Student: The target is a bacterial 1-acyl-sn-glycerol-3-phosphate acyltransferase.

Target sequence: MYKFISGLLKLIIIKMSKSLEVQGKENIPQLHRYLVTCTHESYNEVIMLGIAIYPNQIHYMAKKELFNNKWFGKFLTSLNAFPVDRENPGPSTLKKPIKLLKENKTVGIFPTGQRMKYNEGAPMKRGAVTIALMAEAPILPAAYVGPNKIKGLVTGKAVIKFGEPIETKNLPKTMKRNEKLEYLTKELERKTIQLQSELNEYMNNKN

Starting minibinder: DEAVRRYEEMYQYDDEIQRAFEIYMRDGPDGLTDDQKRLLLRFYRALHGDPNDSDDIDEEEMEDVYDLVDDVKEIF

Backbone model:
Amino acid sequence: MYKFISGLLKLIIIKMSKSLEVQGKENIPQLHRYLVTCTHESYNEVIMLGIAIYPNQIHYMAKKELFNNKWFGKFLTSLNAFPVDRENPGPSTLKKPIKLLKENKTVGIFPTGQRMKYNEGAPMKRGAVTIALMAEAPILPAAYVGPNKIKGLVTGKAVIKFGEPIETKNLPKTMKRNEKLEYLTKELERKTIQLQSELNEYMNNKN
Amino acid sequence: DEAVRRYEEMYQYDDEIQRAFEIYMRDGPDGLTDDQKRLLLRFYRALHGDPNDSDDIDEEEMEDVYDLVDDVKEIF
Repeated sequence: MYKFISGLLKLIIIKMSKSLEVQGKENIPQLHRYLVTCTHESYNEVIMLGIAIYPNQIHYMAKKELFNNKWFGKFLTSLNAFPVDRENPGPSTLKKPIKLLKENKTVGIFPTGQRMKYNEGAPMKRGAVTIALMAEAPILPAAYVGPNKIKGLVTGKAVIKFGEPIETKNLPKTMKRNEKLEYLTKELERKTIQLQSELNEYMNNKN
Repeated sequence: DEAVRRYEEMYQYDDEIQRAFEIYMRDGPDGLTDDQKRLLLRFYRALHGDPNDSDDIDEEEMEDVYDLVDDVKEIF
């Protein structure tokens, strides 16, 4: 029974991987110590990002509320997601992702259902930058264009594009912590917007 | 190494650090005792891998500690 179910799951994953185009794969760091961010509209980005960097594994920071359903929580845990309490944040919010990064593992941050509409101080990007800066890990920006519904992952086309990593260790020693965070946050925002624009143009021209 | 050991030792004080986070979030710096400020400072240094183990409270470093705690709310 398990071998049969495992075989079906492999076929589904293979089909999804054939529907996925990866651009900028050369930008993925060789060491696994990096924080990956992606534009986010649905769970499709999480699935396809995981396929794009396979066999490396991403440890996803996910909202605690997603783990309230026992079966869905076990599914998320099987994908290396771990819960984060955003209403009562604490030391574990920082300790887990920083420890993972220092252990040469990849951490992923996806704002669940929240927009990237970003005028001043997009909260998600600053928090991600804070973790990367504390862990001395580069930030790998990514963008996704593709179906918003899970059924579209099998039949449609999806594209992920990776931008050049943002280094956190090479900043001038005269910069204060807040100056570093402001600079890195602006760079992440700029590169994310650029990646999304490039993907949107690519998809339009492909037609 | 030493940074990893300090990080693991601070792990067992999570409840005390959590309480200090909550007090700061509610009342700001004035709500913290000096012992709670030292605890947050040690936590901050452990995350950084900073070998400094002085109990002296550096006001400039404490501002970075407070900014870190504020940033925790903005991860999502």

All structures and binding effects discussed here are computed predictions rather than measurements.

What happens with L68->N, in the binder's third helix?

Tutor: The modelled interface deteriorates sharply. L68 rests against the target's L94, M134 and R177, and with asparagine the binder cannot be placed reliably. A polar amide probably suits this largely greasy patch poorly. The starting sequence remains our working design.

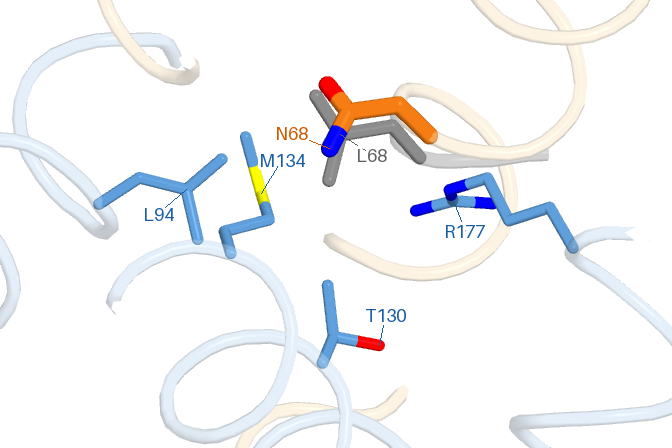
L68->N beside target L94, T130, M134 and R177, with the old side chain gray, the new one orange and target residues blue. These views use one predicted model apiece and draw its polar contacts as dashes; the text follows the consensus of the predictions, so the two can differ.

Student: What about Y11->D in the first helix, together with I75->M in the tail?

Tutor: The modelled interface improves, and both swaps enter the working design. Y11 only grazes the target's K95, whereas D11 forms a salt bridge with it. M75 keeps isoleucine's contacts with target G127 and I131, reaches T93 and L94, and adds a backbone hydrogen bond to G127. Either the charge pairing or the longer, flexible side chain could be responsible.

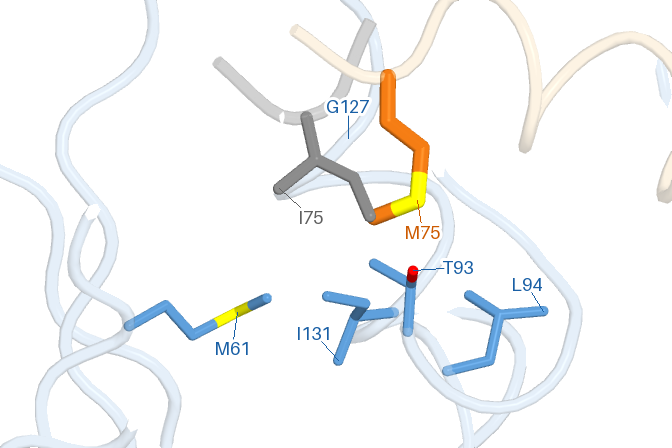
I75->M with target M61, T93, L94, G127 and I131.

Student: And M10->E in the first helix with L47->K in the second?

Tutor: This step brings a large deterioration, so neither swap stays. M10 hardly meets the target's K95, but L47 nestles among target L94, K95, I98 and M134. The variant has no dependable bound arrangement. Burying lysine's charge there is a plausible cause, though the paired swaps leave that unproven.

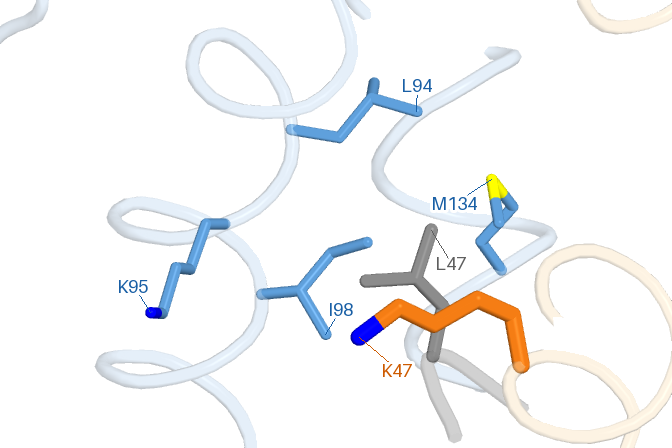
L47->K among target L94, K95, I98 and M134.

Student: How does V69->L fare, in the third helix?

Tutor: It improves the modelled interface and is carried forward. Valine has no consistent target contact, while leucine just reaches the target's P91, and the binder's V72 now lies against that proline too. The extra carbon may help enclose the nonpolar ring, although leucine's own contact is light.

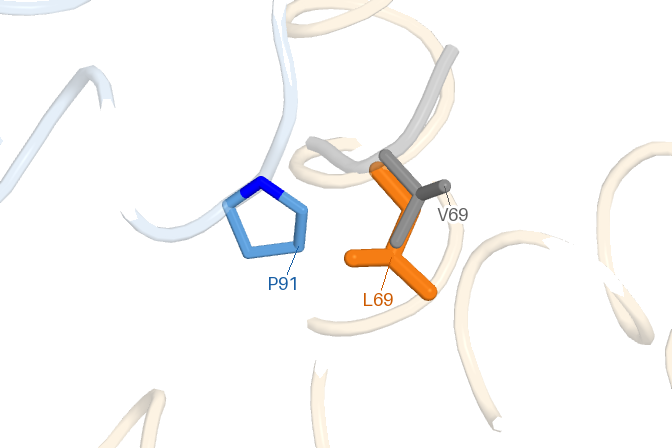
V69->L near target P91.

Student: What does Y44->V do in the second helix?

Tutor: The modelled interface is about the same, and the working design keeps tyrosine. Y44 leans on the target's M134, which the shorter valine only brushes. That particular ring contact appears dispensable.

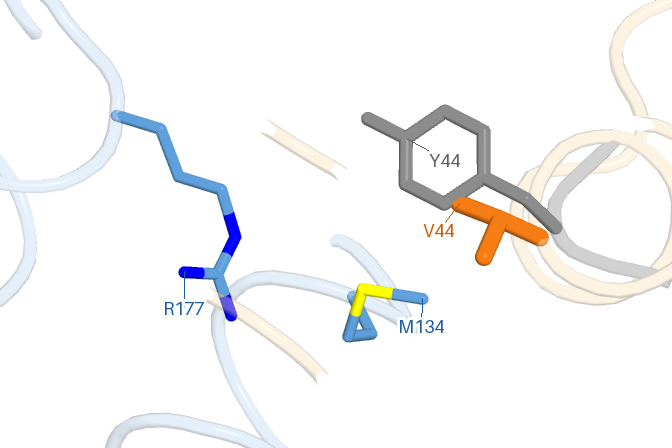
Y44->V with target M134 and R177.

Student: Suppose the step is L47->F alone.

Tutor: Then the modelled interface deteriorates, and leucine stays. Phenylalanine holds on to target I98 and M134 but loses L94 and K95, and the binder's Y44 and H48 both come away from M134. Being hydrophobic seems insufficient here: the broad, rigid ring may disturb how the helix sits.

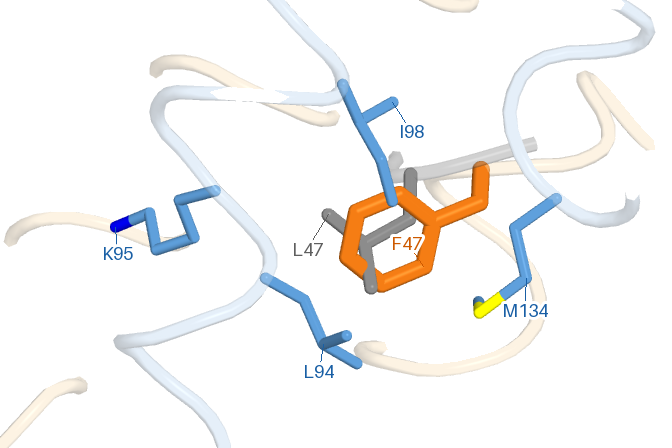
L47->F among target L94, K95, I98 and M134.

Student: What about F76->L, at the tip of the tail?

Tutor: The modelled interface deteriorates greatly, so F76 is retained. Its ring touches target R86, P89 and T93. Leucine keeps only R86 of these and picks up target M61, while the binder's M75 loses its backbone bond to G127. New contacts elsewhere do not compensate, suggesting that the ring helps seat the whole tail.

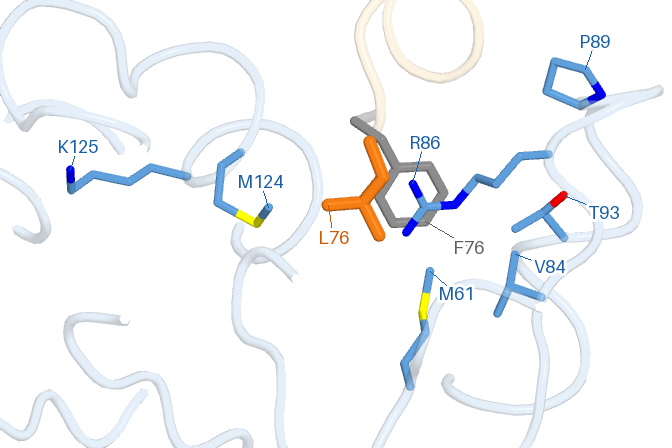
F76->L with nearby target residues, including M61, R86, P89 and T93.

Student: How do D67->Q and D71->N work out together in the third helix?

Tutor: They leave the modelled interface essentially level, and neither is adopted. Q67 still hydrogen bonds to the target's N178, now through that residue's backbone. N71 gives up aspartate's salt bridge with target R177 and touches L181. R177 also loses the binder's L68 but gains a hydrogen bond from Y44, so the changes may offset one another.

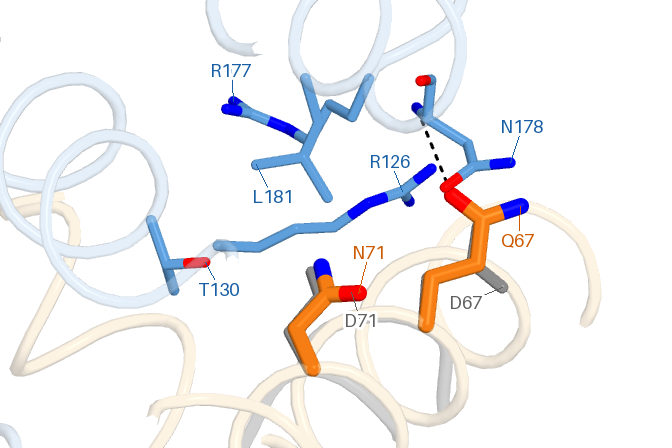
D67->Q and D71->N with target R126, T130, R177, N178 and L181.

Student: And M75->Y, back in the tail?

Tutor: That swap makes the modelled interface deteriorate, and methionine remains. M75 lies against target T93, L94, G127 and I131. Tyrosine instead meets P123 and R126, and the backbone bond to G127 disappears. The bulky ring presumably cannot settle where the flexible chain does.

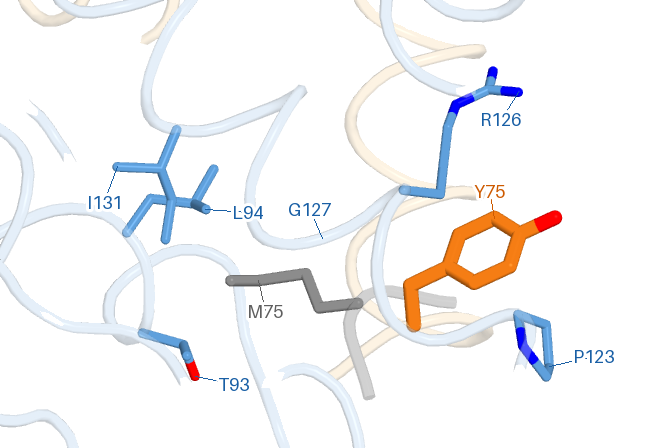
M75->Y with target T93, L94, P123, R126, G127 and I131.

Student: What comes of F43->M in the second helix?

Tutor: The modelled interface deteriorates, so the swap is dropped. F43 spans the target's P91 and K95, while methionine touches only P91. A flexible, unbranched chain may cover this helical surface less snugly than a ring.

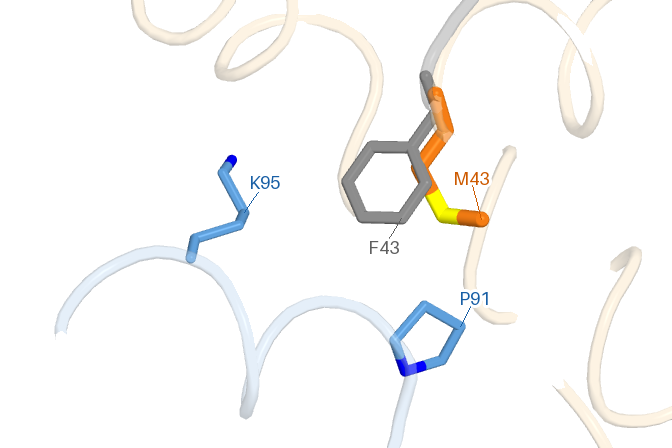
F43->M beside target P91 and K95.

Student: And F43->Y at the same position?

Tutor: There is no appreciable change in the modelled interface, and F43 stays. Tyrosine also loses target K95, so that loss alone cannot explain methionine's result. It keeps a ring against target P91 and adds a hydrogen bond to its backbone, which may make up the difference.

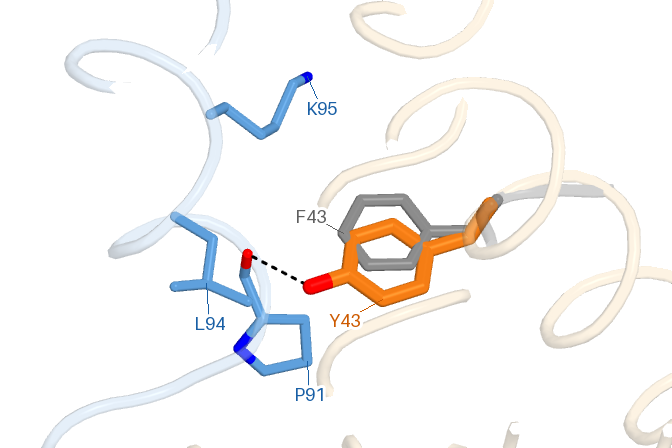
F43->Y beside target P91, L94 and K95.

Student: What happens with Y7->I in the first helix?

Tutor: The modelled interface improves, and I7 joins the working design. Tyrosine's hydrogen bond to the backbone of target K95 goes, but isoleucine still touches K95 and K99 and adds K102. The binder's V4 also gains target K99, K102 and E103. Lysines have long hydrocarbon stems, and a compact nonpolar residue may let the helix lie closer along them.

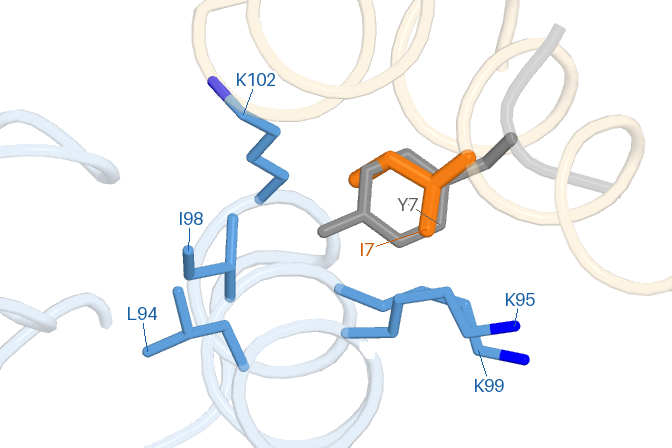
Y7->I with target L94, K95, I98, K99 and K102.

Student: How about I7->A combined with L47->F?

Tutor: The deterioration in the modelled interface is severe, and both are discarded. Alanine scarcely reaches target K95 and loses K99 and K102, while F47 lacks leucine's contact with target L94. The binder's D14 also loses its hydrogen bond to target S92. L47->F alone costs less, hinting that alanine adds to the damage, though that comparison involves an earlier working design.

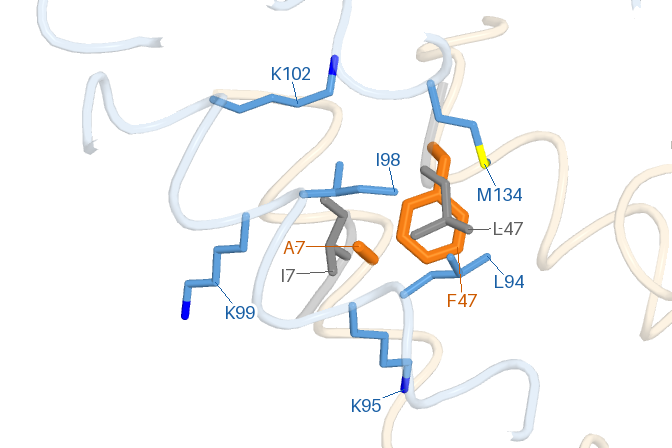
I7->A and L47->F with target L94, K95, I98, K99, K102 and M134.

Student: What does D71->L do in the third helix?

Tutor: The modelled interface deteriorates, so aspartate is kept. Leucine trades the salt bridge with target R177 for contact with R126, G127 and T130. Meanwhile the binder's M75 loses target T93 and its backbone bond to G127. Since asparagine is tolerated here alongside D67->Q, the disturbed tail is a likelier explanation than the missing charge alone.

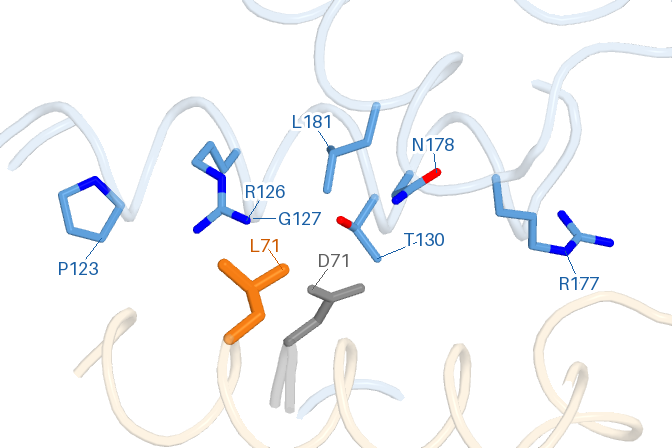
D71->L with nearby target residues, including R126, G127, T130 and R177.

Student: And F21->Q in the first helix, paired with D67->Q?

Tutor: The modelled interface holds roughly steady, and the working design is unchanged. Q21 keeps phenylalanine's contact with target P91 but not G90. D67 only skims target R177 and N178 in this working design, whereas Q67 rests on N178 and bonds to its backbone. Both swaps may be harmless, or their effects may cancel.

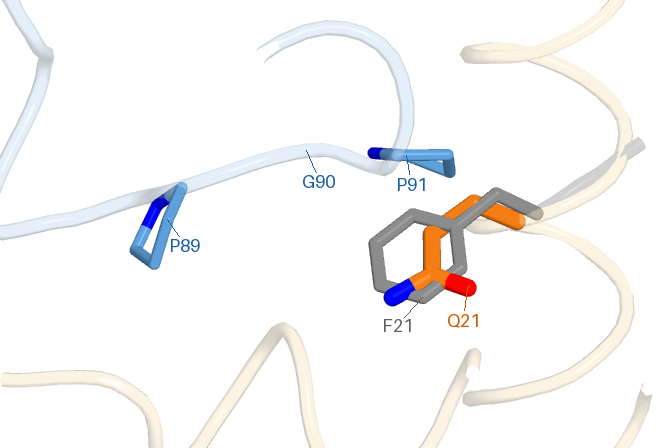
F21->Q beside target P89, G90 and P91.

Student: What about E8->A in the first helix with F43->V?

Tutor: With this pair the modelled interface deteriorates, and neither is kept. Alanine removes E8's salt bridge with target K99, though also its closeness to the negatively charged E103. Valine makes only glancing contact with target P91 and none with K95. Both side chains lose reach, and either could account for the result.

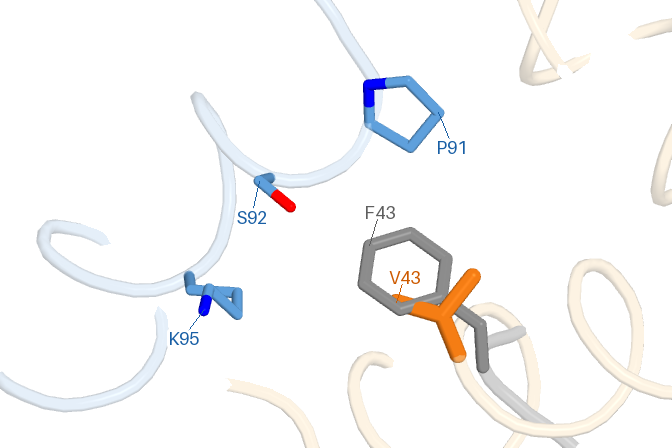
F43->V near target P91, S92 and K95.

Student: How does D1->S, at the binder's amino terminus, fare with F43->L?

Tutor: The modelled interface comes out much as before, so neither swap is taken up. Position 1 has no lasting target contact with either residue. Leucine touches both target P91 and K95, as phenylalanine does, which suggests that a sufficiently large branched side chain can stand in for the ring.

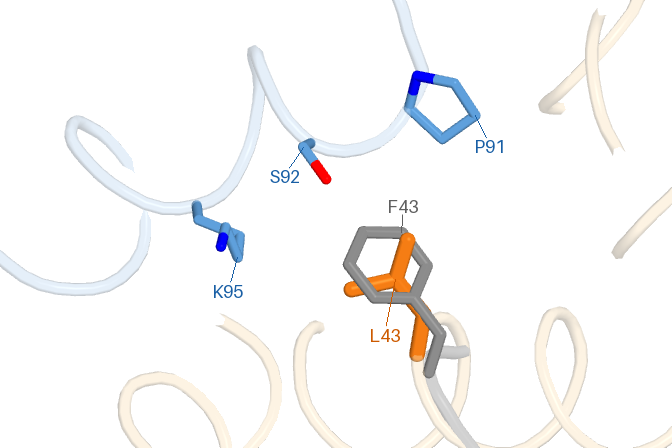
F43->L near target P91, S92 and K95.

Student: And D1->S with H48->N in the second helix?

Tutor: This step improves the modelled interface, and both swaps are kept. S1 still has no regular partner, and N48 touches target M134 just as histidine does. Elsewhere, the binder's F43 gains target S92, Y44 gains R177, and K73 hydrogen bonds to N88, while some contacts with target G90, T93 and L94 are lost. These shifts do not clearly explain the gain, and neither swap is tested alone.

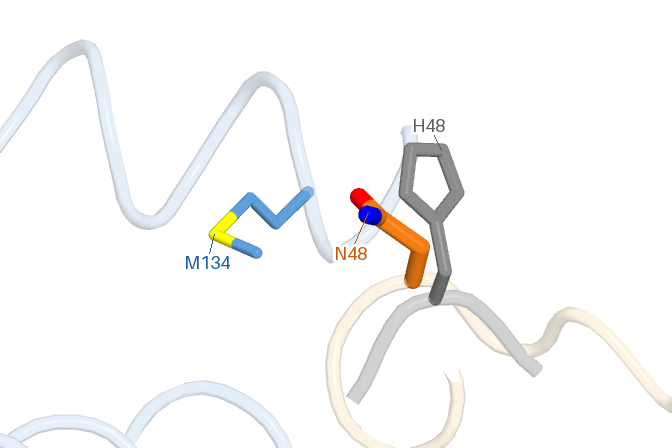
H48->N beside target M134.

Student: Which design is best overall?

Tutor: The current working design, carrying D1->S, Y7->I, Y11->D, H48->N, V69->L and I75->M. Its modelled interface is greatly improved over the start and is predicted with confidence.

Its sequence: SEAVRRIEEMDQYDDEIQRAFEIYMRDGPDGLTDDQKRLLLRFYRALNGDPNDSDDIDEEEMEDVYDLLDDVKEMF

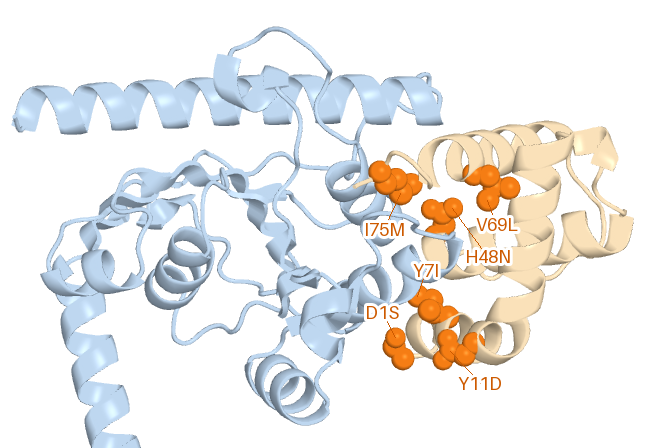
The whole final complex, with the target pale blue, the binder pale orange and side chains that differ from the start as orange spheres.

Student: So what does this target want from a binder?

Tutor: The predictions favor a well-fitted nonpolar center, with binder leucines 47 and 68 against the target's L94 and M134. In the tail, they favor phenylalanine at 76 and flexible methionine at 75, with its backbone bonded to target G127. Around target P91, they favor leucine at binder position 69 and an aromatic ring or leucine at 43.

Along the target's lysines, they favor isoleucine at binder position 7, with acidic residues nearby to pair with target K95 and K99. Evidence for those acids, and for the binder's S1 and N48, comes only from contacts and paired swaps. Binder positions 21, 44 and 67 appear more forgiving.

The predictions argue against asparagine at 68, phenylalanine at 47, tyrosine at 75, leucine at 71 or 76, and methionine at 43. With less certainty, they also discourage a charge at 47 and short side chains at 7 or 43.